# Mutating an antibody Fv against a bacterial cupin domain

A tryptophan on a β-strand was the landmark of this site on an Acinetobacter (S)-ureidoglycine aminohydrolase cupin domain-containing protein, offering both a broad ring to lean on and a backbone to hydrogen-bond. All structures and outcomes here were computed, and none was confirmed by experiment.

Target sequence: MALTAIEKITELTSLDAWGYITNISGKLVDQTEDIEIFGKMTFGAPNDPISAGYFATKKGKYQLVYSFSEQAILLAGEITITDEVTGHCTTYKPGDFWVVEKGTSTIWQIKSEYFIKHYFAVV

Starting Fv: VH: EVQLVESGGGLVQPGGSLRLSCAASGFDFSTKYYHWVRQAPGKGLEWVGWIAPLFHQTDYADSVKGRFTISADTSKNTAYLQMNSLRAEDTAVYYCARMAQEDDYWGQGTLVTVSS VL: DIQMTQSPSSLSASVGDRVTITCRASQDVARILAWYQQKPGKAPKLLIYSASSLQSGVPSRFSGSGSGTDFTLTISSLQPEDFATYYCQQQYDYPWTFGQGTKVEIK

Modelled complex:
């Protein structure tokens, strides 16, 4: 058992390169160039039953369909997330939180040069 | 130096099984994506499948789904292609590769021959 | 699955000729398309990634263009070492798929 502090990371250089959004089955929206992604785990590994980590992308617009539920906080950047089924669209700034349920189809628009979130995920 | 080395190819009868290995060195294994590509004699390139070790994710070409399994052992910096229920049309040189964007690292290839 | 169709299947050309190879995707693949060169007995070599980006170490006579479903590889002045088979590959959606190949023969 352990207690681990989660650092407020605001620079991509603190994260590992994880490839591109299409590598994790994201779809590009209104653009043809792929989008770099970055991350670092703070608990567990991706797709473990429970896990937590930093996730970041550069500027762009993409669709993701969630295969897990997630609570997240925005650490850097400005983003808009749209729930494709309900049409609900919210702009988030650093310090804002959200929850996404497993199965939700979302459109992400990164308005800043990049964003960084910390998330906790349940598969 | 980035290096990928395939091994495990050989002659096998139809219906048999064979496991190929892709030993990786010179980079952080767990954050990269590994692809298997095959080429039958005199034919074009065919993507077989891939693994992202970090995400425990795989996918496969329709021609091999249900028969082939890709896995990775991060402690050995090695990706594997387990081939079951082999058919004559699986005869090919099998490459492992790092692909996508500017990544262009291939092994030398290993020949698998499926024949009576 | 996304099918990739190359044209022509083969061609013969002289040193110095401009060579154009086309690749058509059955669905939109954005710009997430690569061109590979393969010589007999060798692994493929990346020429162009992201439709038009030239790989480091590849001569500037190679260029790529296109977006969506229609893509082109051009060799502006064919050289003797360009005798090879060329493949496009979409890397946008799984399963990834290659075109059937274009064999370039030097007259």
């Amino acid at each position: 058992m352990a207690l681990t502090a989660i650092e407020k990371i605001t620079e991509l250089t603190s994260l590992d390169a994880w490839g591109y959004i299409t590598n994790i089955s994201g779809k590009l929206v209104d653009q043809t160039e792929d989008i770099e992604i970055f991350g670092k785990m703070t608990f567990g590994a991706p797709n473990d039953p429970i896990s937590a980590g930093y996730f970041a992308t550069k500027k762009g617009k993409y669709q993701l369909v969630y295969s897990f539920s997630e609570q997240a906080i925005l650490l850097a950047g400005e983003i808009t997330i749209t729930d494709e089924v309900t049409g609900h669209c919210t702009t988030y700034k650093p310090g804002d939180f959200w929850v996404v349920e497993k199965g939700t189809s979302t459109i992400w628009q990164i308005k800043s040069e990049y964003f960084i979130k910390h998330y906790f995920a349940v598969v | 130096e980035v290096q990928l080395v395939e091994s495990g190819g050989g002659l096998v009868q139809p219906g048999g099984s064979l496991r190929l290995s892709c030993a990786a060195s010179g980079f952080d294994f767990s954050t990269k994506y590994y692809h298997w590509v095959r080429q039958a004699p005199g034919k074009g390139l065919e993507w077989v499948g891939w693994i992202a070790p970090l995400f425990h994710q795989t996918d496969y070409a329709d021609s091999v789904k249900g028969r082939f399994t890709i896995s990775a052992d991060t402690s050995k910096n090695t990706a594997y292609l387990q081939m079951n229920s082999l058919r004559a049309e699986d005869t090919a040189v099998y490459y492992c590769a790092r692909m996508a964007q500017e990544d262009d690292y291939w092994g030398q290839g290993t020949l698998v021959t499926v024949s009576s | 699955d996304i099918q990739m169709t190359q044209s022509p299947s083969s061609l013969s050309a002289s040193v110095g000729d401009r060579v154009t190879i086309t690749c058509r995707a059955s669905q939109d693949v954005a710009r997430i398309l690569a061109w590979y060169q393969q010589k007999p007995g060798k692994a493929p070599k990346l020429l162009i990634y992201s439709a038009s980006s030239l790989q480091s170490g590849v001569p500037s006579r190679f260029s790529g263009s296109g977006s969506g479903t229609d893509f082109t590889l051009t060799i502006s002045s064919l050289q003797p070492e360009d005798f090879a088979t060329y493949y496009c590959q979409q890397q946008y959606d799984y399963p990834w798929t290659f075109g059937q190949g274009t064999k370039v023969e030097i007259k």

Numbering is sequential along each chain rather than following an antibody scheme. Binder residues are marked VH or VL, and unmarked residues belong to the target.

In the starting model, VH L54 and VH F55 lay against that tryptophan, W18, while VH Y33 hydrogen-bonded to its backbone. VH Q101 rested on Y20, and the VL loops reached T22, K27, L28 and the stretch from T32 to D34.

## Step 1: VL Q91E+Y94I

VL Q91E+Y94I was a poorer predicted binder than the start. In CDR-L3, VL position 91 grazed T22 as either glutamine or glutamate. VL Y94 had brushed T22, N23 and S25, whereas isoleucine found no lasting contact. The shorter reach or the added charge may have been responsible.

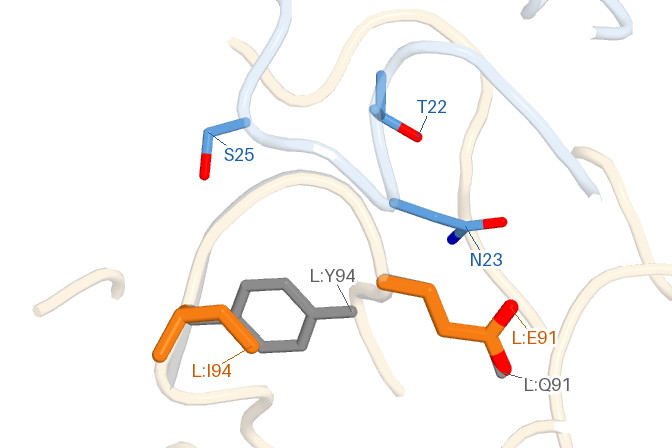
VL Q91E+Y94I near target T22, N23 and S25, with old side chains gray, new ones orange and target residues blue. Dashes in these pictures mark polar contacts in a single prediction; the text follows the consensus of the predictions, so the two can differ.

## Step 2: VH T31I+W50G and VL Y92L

Combining VH T31I+W50G with VL Y92L also gave a poorer predicted binder. The isoleucine in CDR-H1 gained packing on W18, but the glycine in CDR-H2 lost a light touch on N23, and VL L92 kept L28 while letting go of T22. Removing two aromatic side chains probably outweighed the new contact.

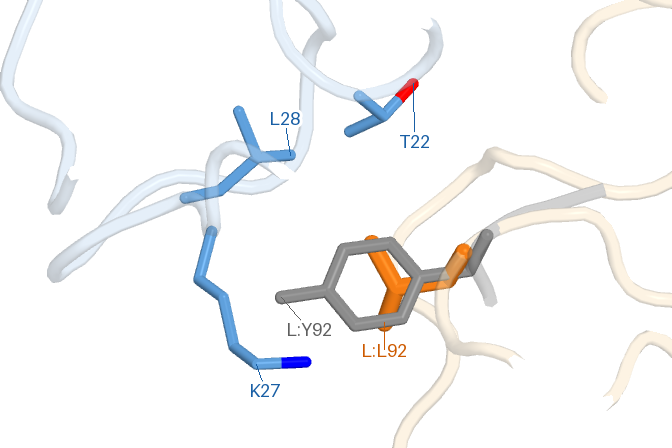
VL Y92L beside target T22, K27 and L28.

## Step 3: VH L54E and VL Y92F

With VH L54E and VL Y92F, the Fv was a far poorer predicted binder and could not be placed reliably. VH L54, in CDR-H2, had covered W18 and P46, a nonpolar surface ill suited to a carboxylate. VL Y92 lost its hydroxyl at the same time, so the cause remained open.

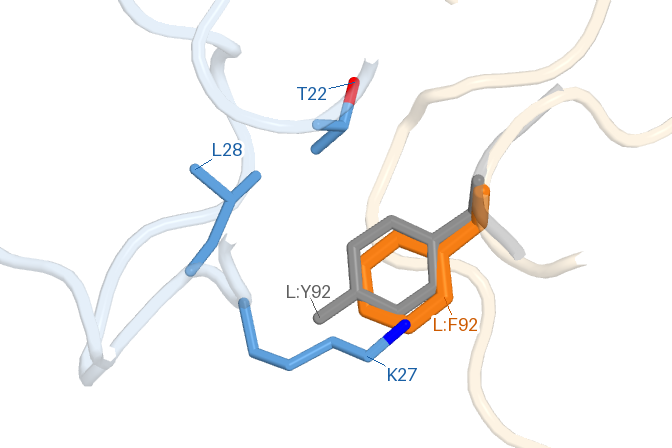
VL Y92F laid onto the earlier pose, near target T22, K27 and L28.

## Step 4: VH Q101F+E102M and VL R31A

VH Q101F+E102M with VL R31A made a much poorer predicted binder, with no dependable pose. Two polar CDR-H3 residues near Y20 became hydrophobic, and alanine in CDR-L1 could not replace the arginine's salt bridge to E33. Either change might have unsettled the complex.

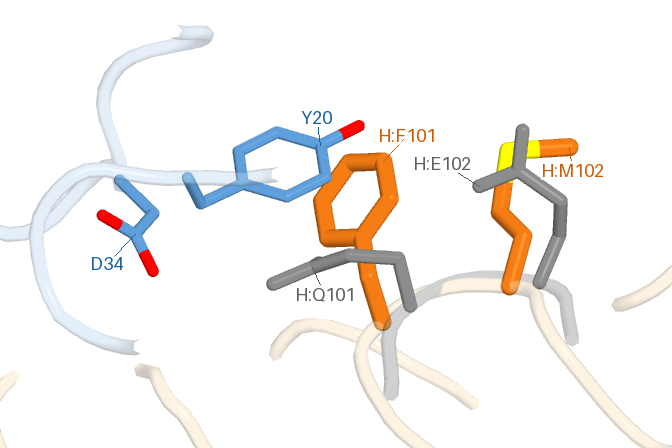
VH Q101F+E102M laid onto the earlier pose, near target Y20 and D34.

## Step 5: VH Q101M and VL Y92T

The pairing of VH Q101M and VL Y92T was a far poorer predicted binder, and its placement was uncertain. Methionine removed the amide lying against Y20, while threonine was presumably too short to span T22 and L28 as the tyrosine had.

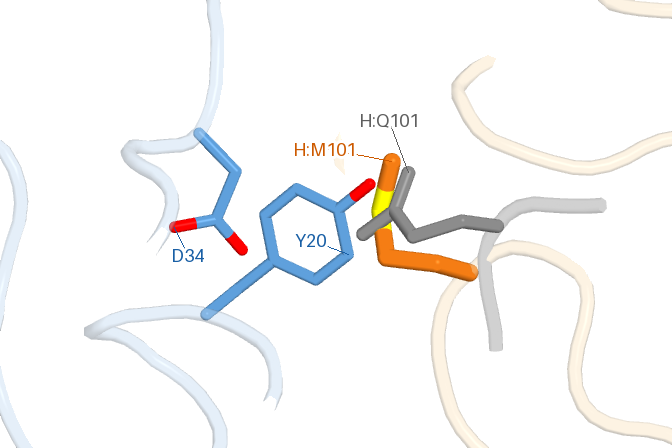
VH Q101M with target Y20 and D34.

## Step 6: VH Y33R and VL Y92F+D93H

VH Y33R with VL Y92F+D93H yielded a much poorer predicted binder that sat differently on the target. In place of the tyrosine's contacts with W18 and N23, VH R33 met F43 and G44, formed a salt bridge with D48 and hydrogen-bonded to the I50 backbone. VL F92 moved to I24 and N47, and VL H93 only skimmed N47, where the aspartate had paired with K27. The new contacts evidently did not compensate for the old arrangement.

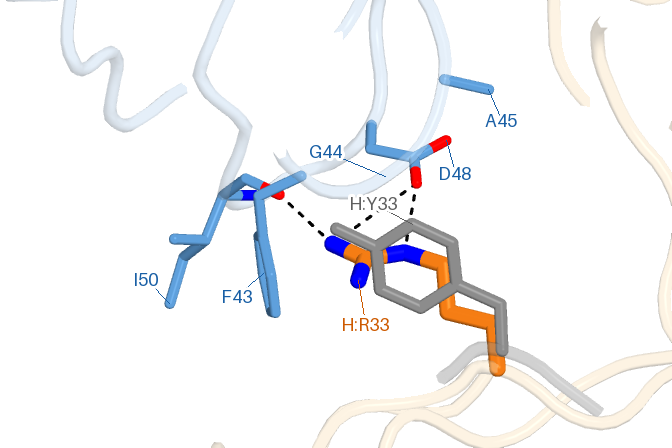
VH Y33R near target F43, G44, D48 and I50, with the old binder laid onto the new pose.

## Step 7: VH Y33N+L54D and VL R31I

Introducing VH Y33N+L54D and VL R31I left a far poorer predicted binder without a trustworthy pose. Two partners of W18 became short polar residues, and the positive charge facing E33 vanished, so both chains probably lost their footing.

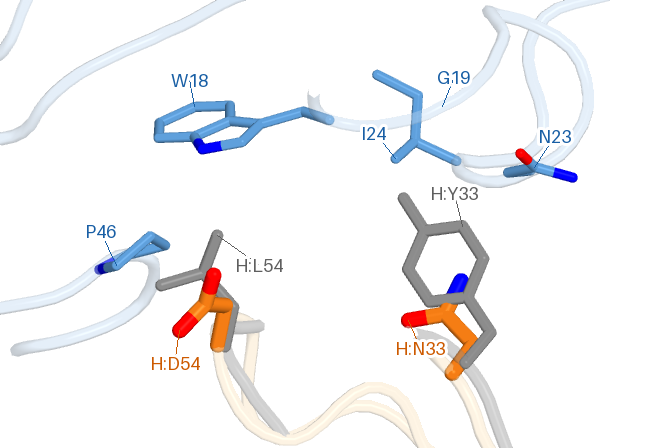
VH Y33N+L54D laid onto the earlier pose, near target W18, N23, I24 and P46.

## Step 8: VH L54F and VL R31F+Y92G

VH L54F with VL R31F+Y92G was again a much poorer predicted binder than the start, and no clear complex emerged. Phenylalanine kept VH position 54 nonpolar, though bulkier. Its effect could not be separated from removing the charge opposite E33 and the ring over T22 and L28.

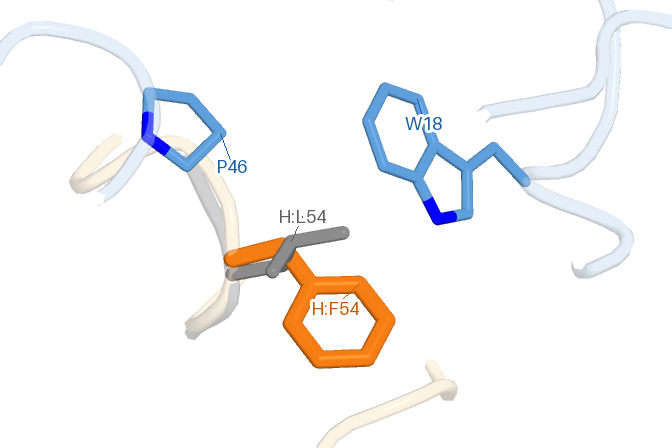
VH L54F laid onto the earlier pose, beside target W18 and P46.

## Step 9: VH P53L and VL R31K+I32V

VH P53L with VL R31K+I32V produced a better predicted binder, which became the best design so far. The leucine reached N47, where proline had made no steady contact. Nearby, VH F55 exchanged W18 for F68, and VH H56 gained packing on D48 and a hydrogen bond to its backbone. Replacing the rigid proline may have let CDR-H2 settle differently, although this mutation was not tested alone.

VL K31 preserved the arginine's packing and backbone hydrogen bond with T32, along with the E33 salt bridge. The smaller VL V32 loosened its hold on L28 and D34.

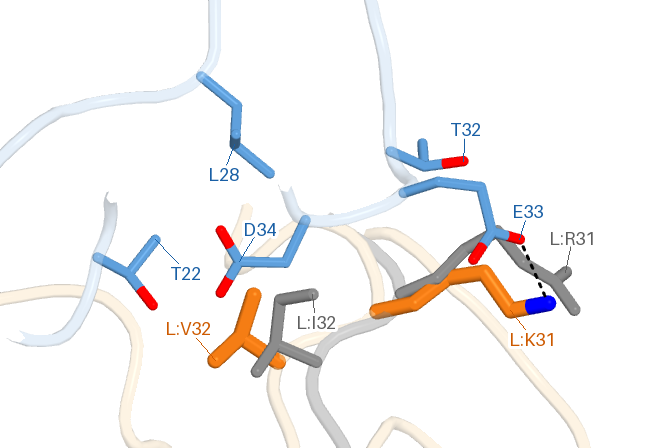
VL R31K+I32V with target L28, T32, E33 and D34.

## Step 10: VH T31S+Y33L and VL Y94R

Adding VH T31S+Y33L and VL Y94R to that design gave a far poorer predicted binder. VH L33 kept N23 but lost I24 and the hydrogen bond to the W18 backbone, although VH S31 gained its own bond to W18. VL R94 bonded to S25 instead of the N23 backbone. CDR-H2 contacts also shifted, with VH L53 leaving N47 and VH F55 trading F68 for I37, suggesting that the disturbance spread beyond the mutated residues.

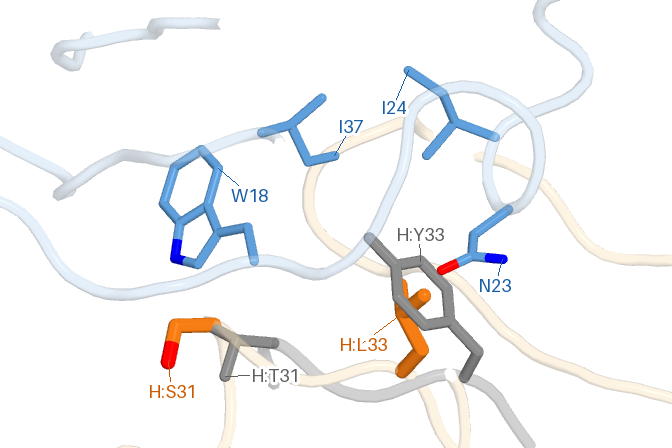
VH T31S+Y33L with target W18, N23, I24 and I37.

## Step 11: VH Y33F+L53V+F55E

VH Y33F+L53V+F55E was a much poorer predicted binder, with no reliable placement. VH F55 had nestled against the target's I24, F55 and F68, where burying a glutamate would likely be costly. The loss of the VH Y33 hydroxyl and the shorter side chain facing N47 could also have contributed.

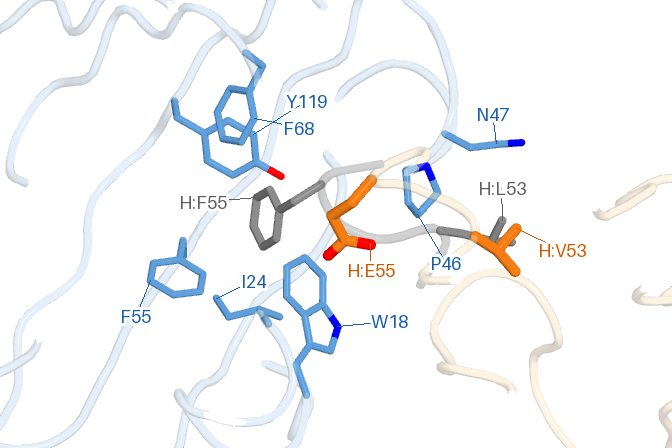
VH L53V+F55E laid onto the earlier pose, near target I24, N47, F55 and F68.

## Step 12: VH M99Q+A100V and VL W96R

With VH M99Q+A100V and VL W96R, the Fv was a better predicted binder, and all three mutations were carried forward. In CDR-H3, valine packed against Y20 and N23, where alanine had only grazed N23. VH Q99 and VL R96 each came just within reach of N23. Fuller coverage of that asparagine plausibly helped, even though VH Q101 lost hydrogen bonds to N23 and D34, and VH F55 lost one to S67.

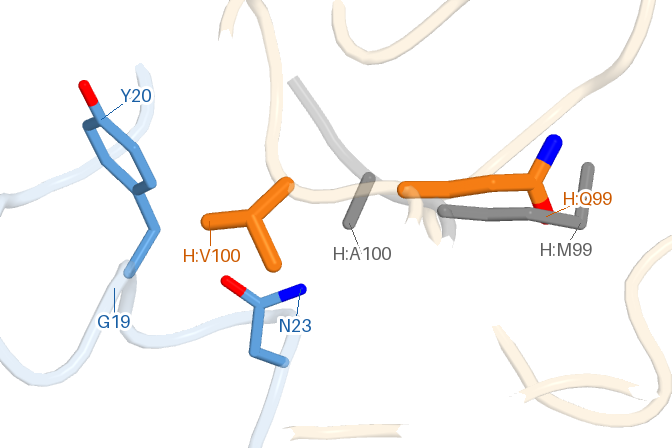
VH M99Q+A100V with target G19, Y20 and N23.

## Step 13: VH V100I and VL Y92F+D93S

VH V100I with VL Y92F+D93S proved a far poorer predicted binder than the best design so far. Isoleucine kept Y20 but exchanged N23 for G19. VL F92 retained only its packing on L28, losing T22, K27 and the hydrogen bond to the L28 backbone, and VL S93 gave up the K27 salt bridge. In CDR-H2, VH F55 returned from F68 to W18 and VH H56 released D48. Modest chemical changes had apparently rearranged much of the interface.

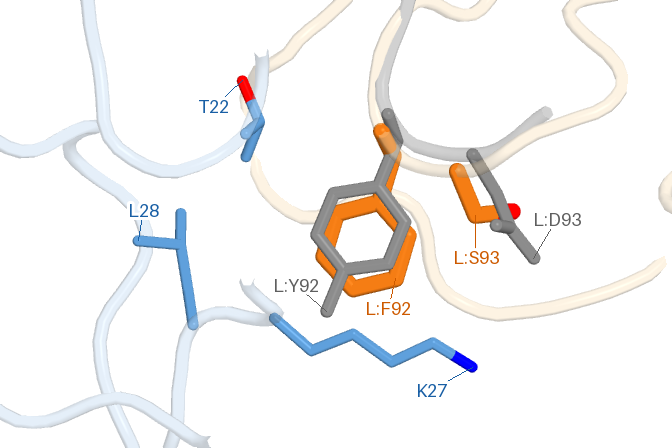
VL Y92F+D93S with target T22, K27 and L28.

## Step 14: VH W50F and VL K31L+Y92H

VH W50F with VL K31L+Y92H was about as good a predicted binder as the best design so far, and was not kept. VL L31 lost the E33 salt bridge but held its packing and backbone hydrogen bond with T32, suggesting that the charge was dispensable here. VH F50 merely brushed N23 and S25, as VL H92 did T22 and L28. The contacts did not explain why these losses cost so little.

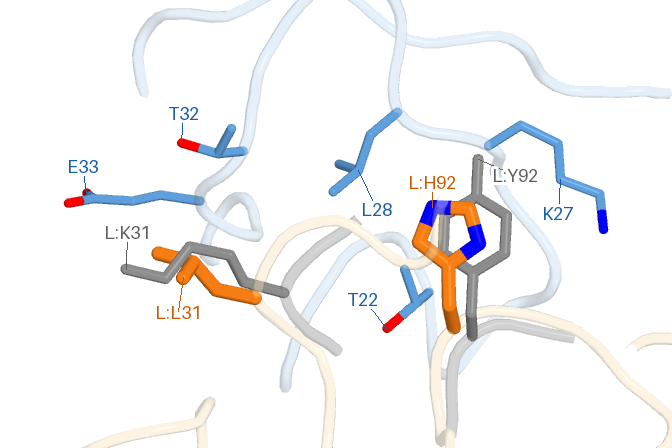
VL K31L+Y92H with target T22, L28, T32 and E33.

## Step 15: VH L53P+Q99M and VL D93S

VH L53P+Q99M, two reversions, together with VL D93S made a much poorer predicted binder whose position was unresolved. The mutations removed the leucine on N47, the glutamine near N23 and the charge opposite K27. Proline may have constrained CDR-H2 again, though this step could not isolate that.

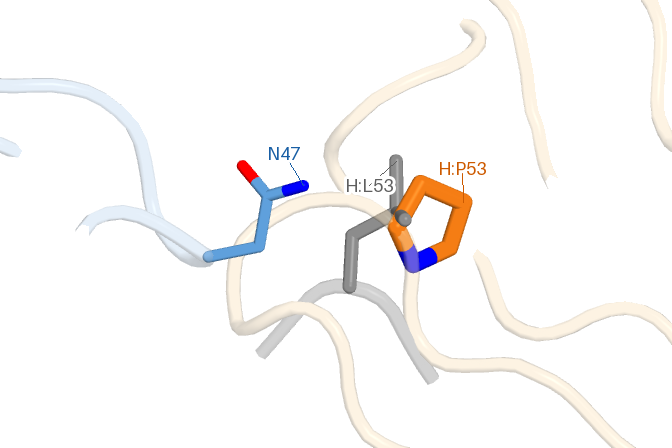
VH L53P laid onto the earlier pose, beside target N47.

## Step 16: VH K32S and VL D93S

The combination of VH K32S and VL D93S was a better predicted binder and became the best design so far. VH S32, in CDR-H1, lost the lysine's faint touch on A17, and VL S93 made only glancing contact with K27 in place of a salt bridge. Nothing in those contacts accounted for the gain. The result did suggest that the setbacks in steps 13 and 15 owed more to the mutations accompanying VL D93S.

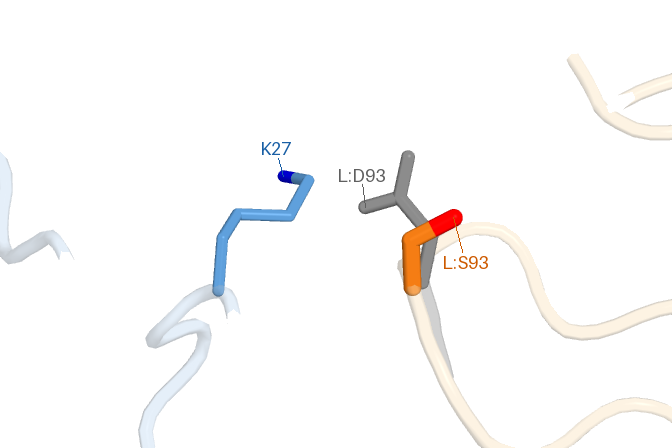
VL D93S beside target K27.

## Step 17: VH Y33N+W50L+Q101K

VH Y33N+W50L+Q101K gave a far poorer predicted binder. VH N33 hydrogen-bonded to the N23 backbone but no longer reached W18 or I24. VH L50 lost N23, while VH K101 stayed on Y20. New hydrogen bonds from VH Q99 and VL Y94 apparently could not offset the two missing rings, the added charge or the packing lost elsewhere.

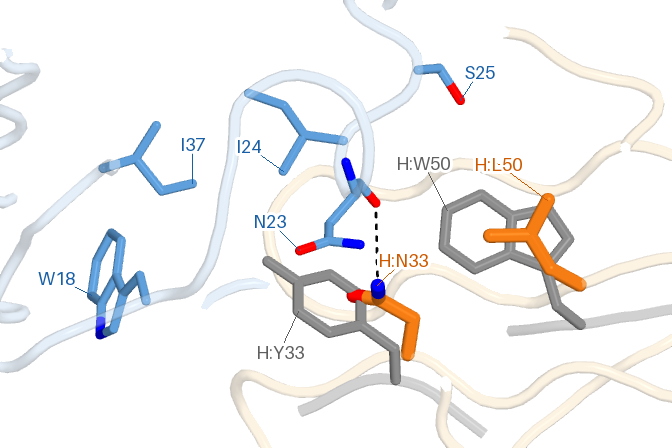
VH Y33N+W50L with target W18, N23, I24 and S25.

## The final design and what this target wanted

The best design overall came from step 16 and was a far better predicted binder than the start. It carried VH K32S+P53L+M99Q+A100V and VL R31K+I32V+D93S+W96R, and its interface was modelled with confidence.

Final Fv: VH: EVQLVESGGGLVQPGGSLRLSCAASGFDFSTSYYHWVRQAPGKGLEWVGWIALLFHQTDYADSVKGRFTISADTSKNTAYLQMNSLRAEDTAVYYCARQVQEDDYWGQGTLVTVSS VL: DIQMTQSPSSLSASVGDRVTITCRASQDVAKVLAWYQQKPGKAPKLLIYSASSLQSGVPSRFSGSGSGTDFTLTISSLQPEDFATYYCQQQYSYPRTFGQGTKVEIK

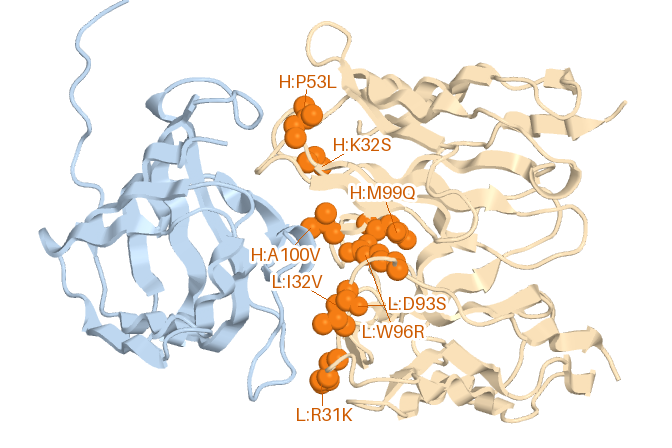
The whole final complex, with the target pale blue, the binder pale orange and side chains that differ from the start as orange spheres.

Because mutations always came in groups, preferences at single positions remained inferences. In VH, the predictions favored tyrosine at 33, long enough to bond to the W18 backbone while covering N23 and I24. They favored a nonpolar run in CDR-H2, with VH L53 on N47, VH L54 on W18 and P46, and VH F55 among the target's I24, F55 and F68. Polar VH H56 and VH Q57 then bonded to the target backbone. Around Y20 and N23, the preferred set was a compact VH V100, a neutral polar VH Q101 and an aromatic residue at VH 50.

In VL, the predictions favored tyrosines at 92 and 94, bonding to the backbones of L28 and N23, and a residue at 31 that kept its backbone paired with T32. Histidine at VL 92 was tolerated in one combination, and the salt bridges to K27 and E33 each appeared expendable.

The changes to avoid, by these predictions, were acidic residues at VH 54 or 55, replacement of VH Y33 or VH Q101, and small or purely nonpolar residues at VL 92. The site seemed to reward well-fitted packing and hydrogen bonds to its backbone more than charge pairing.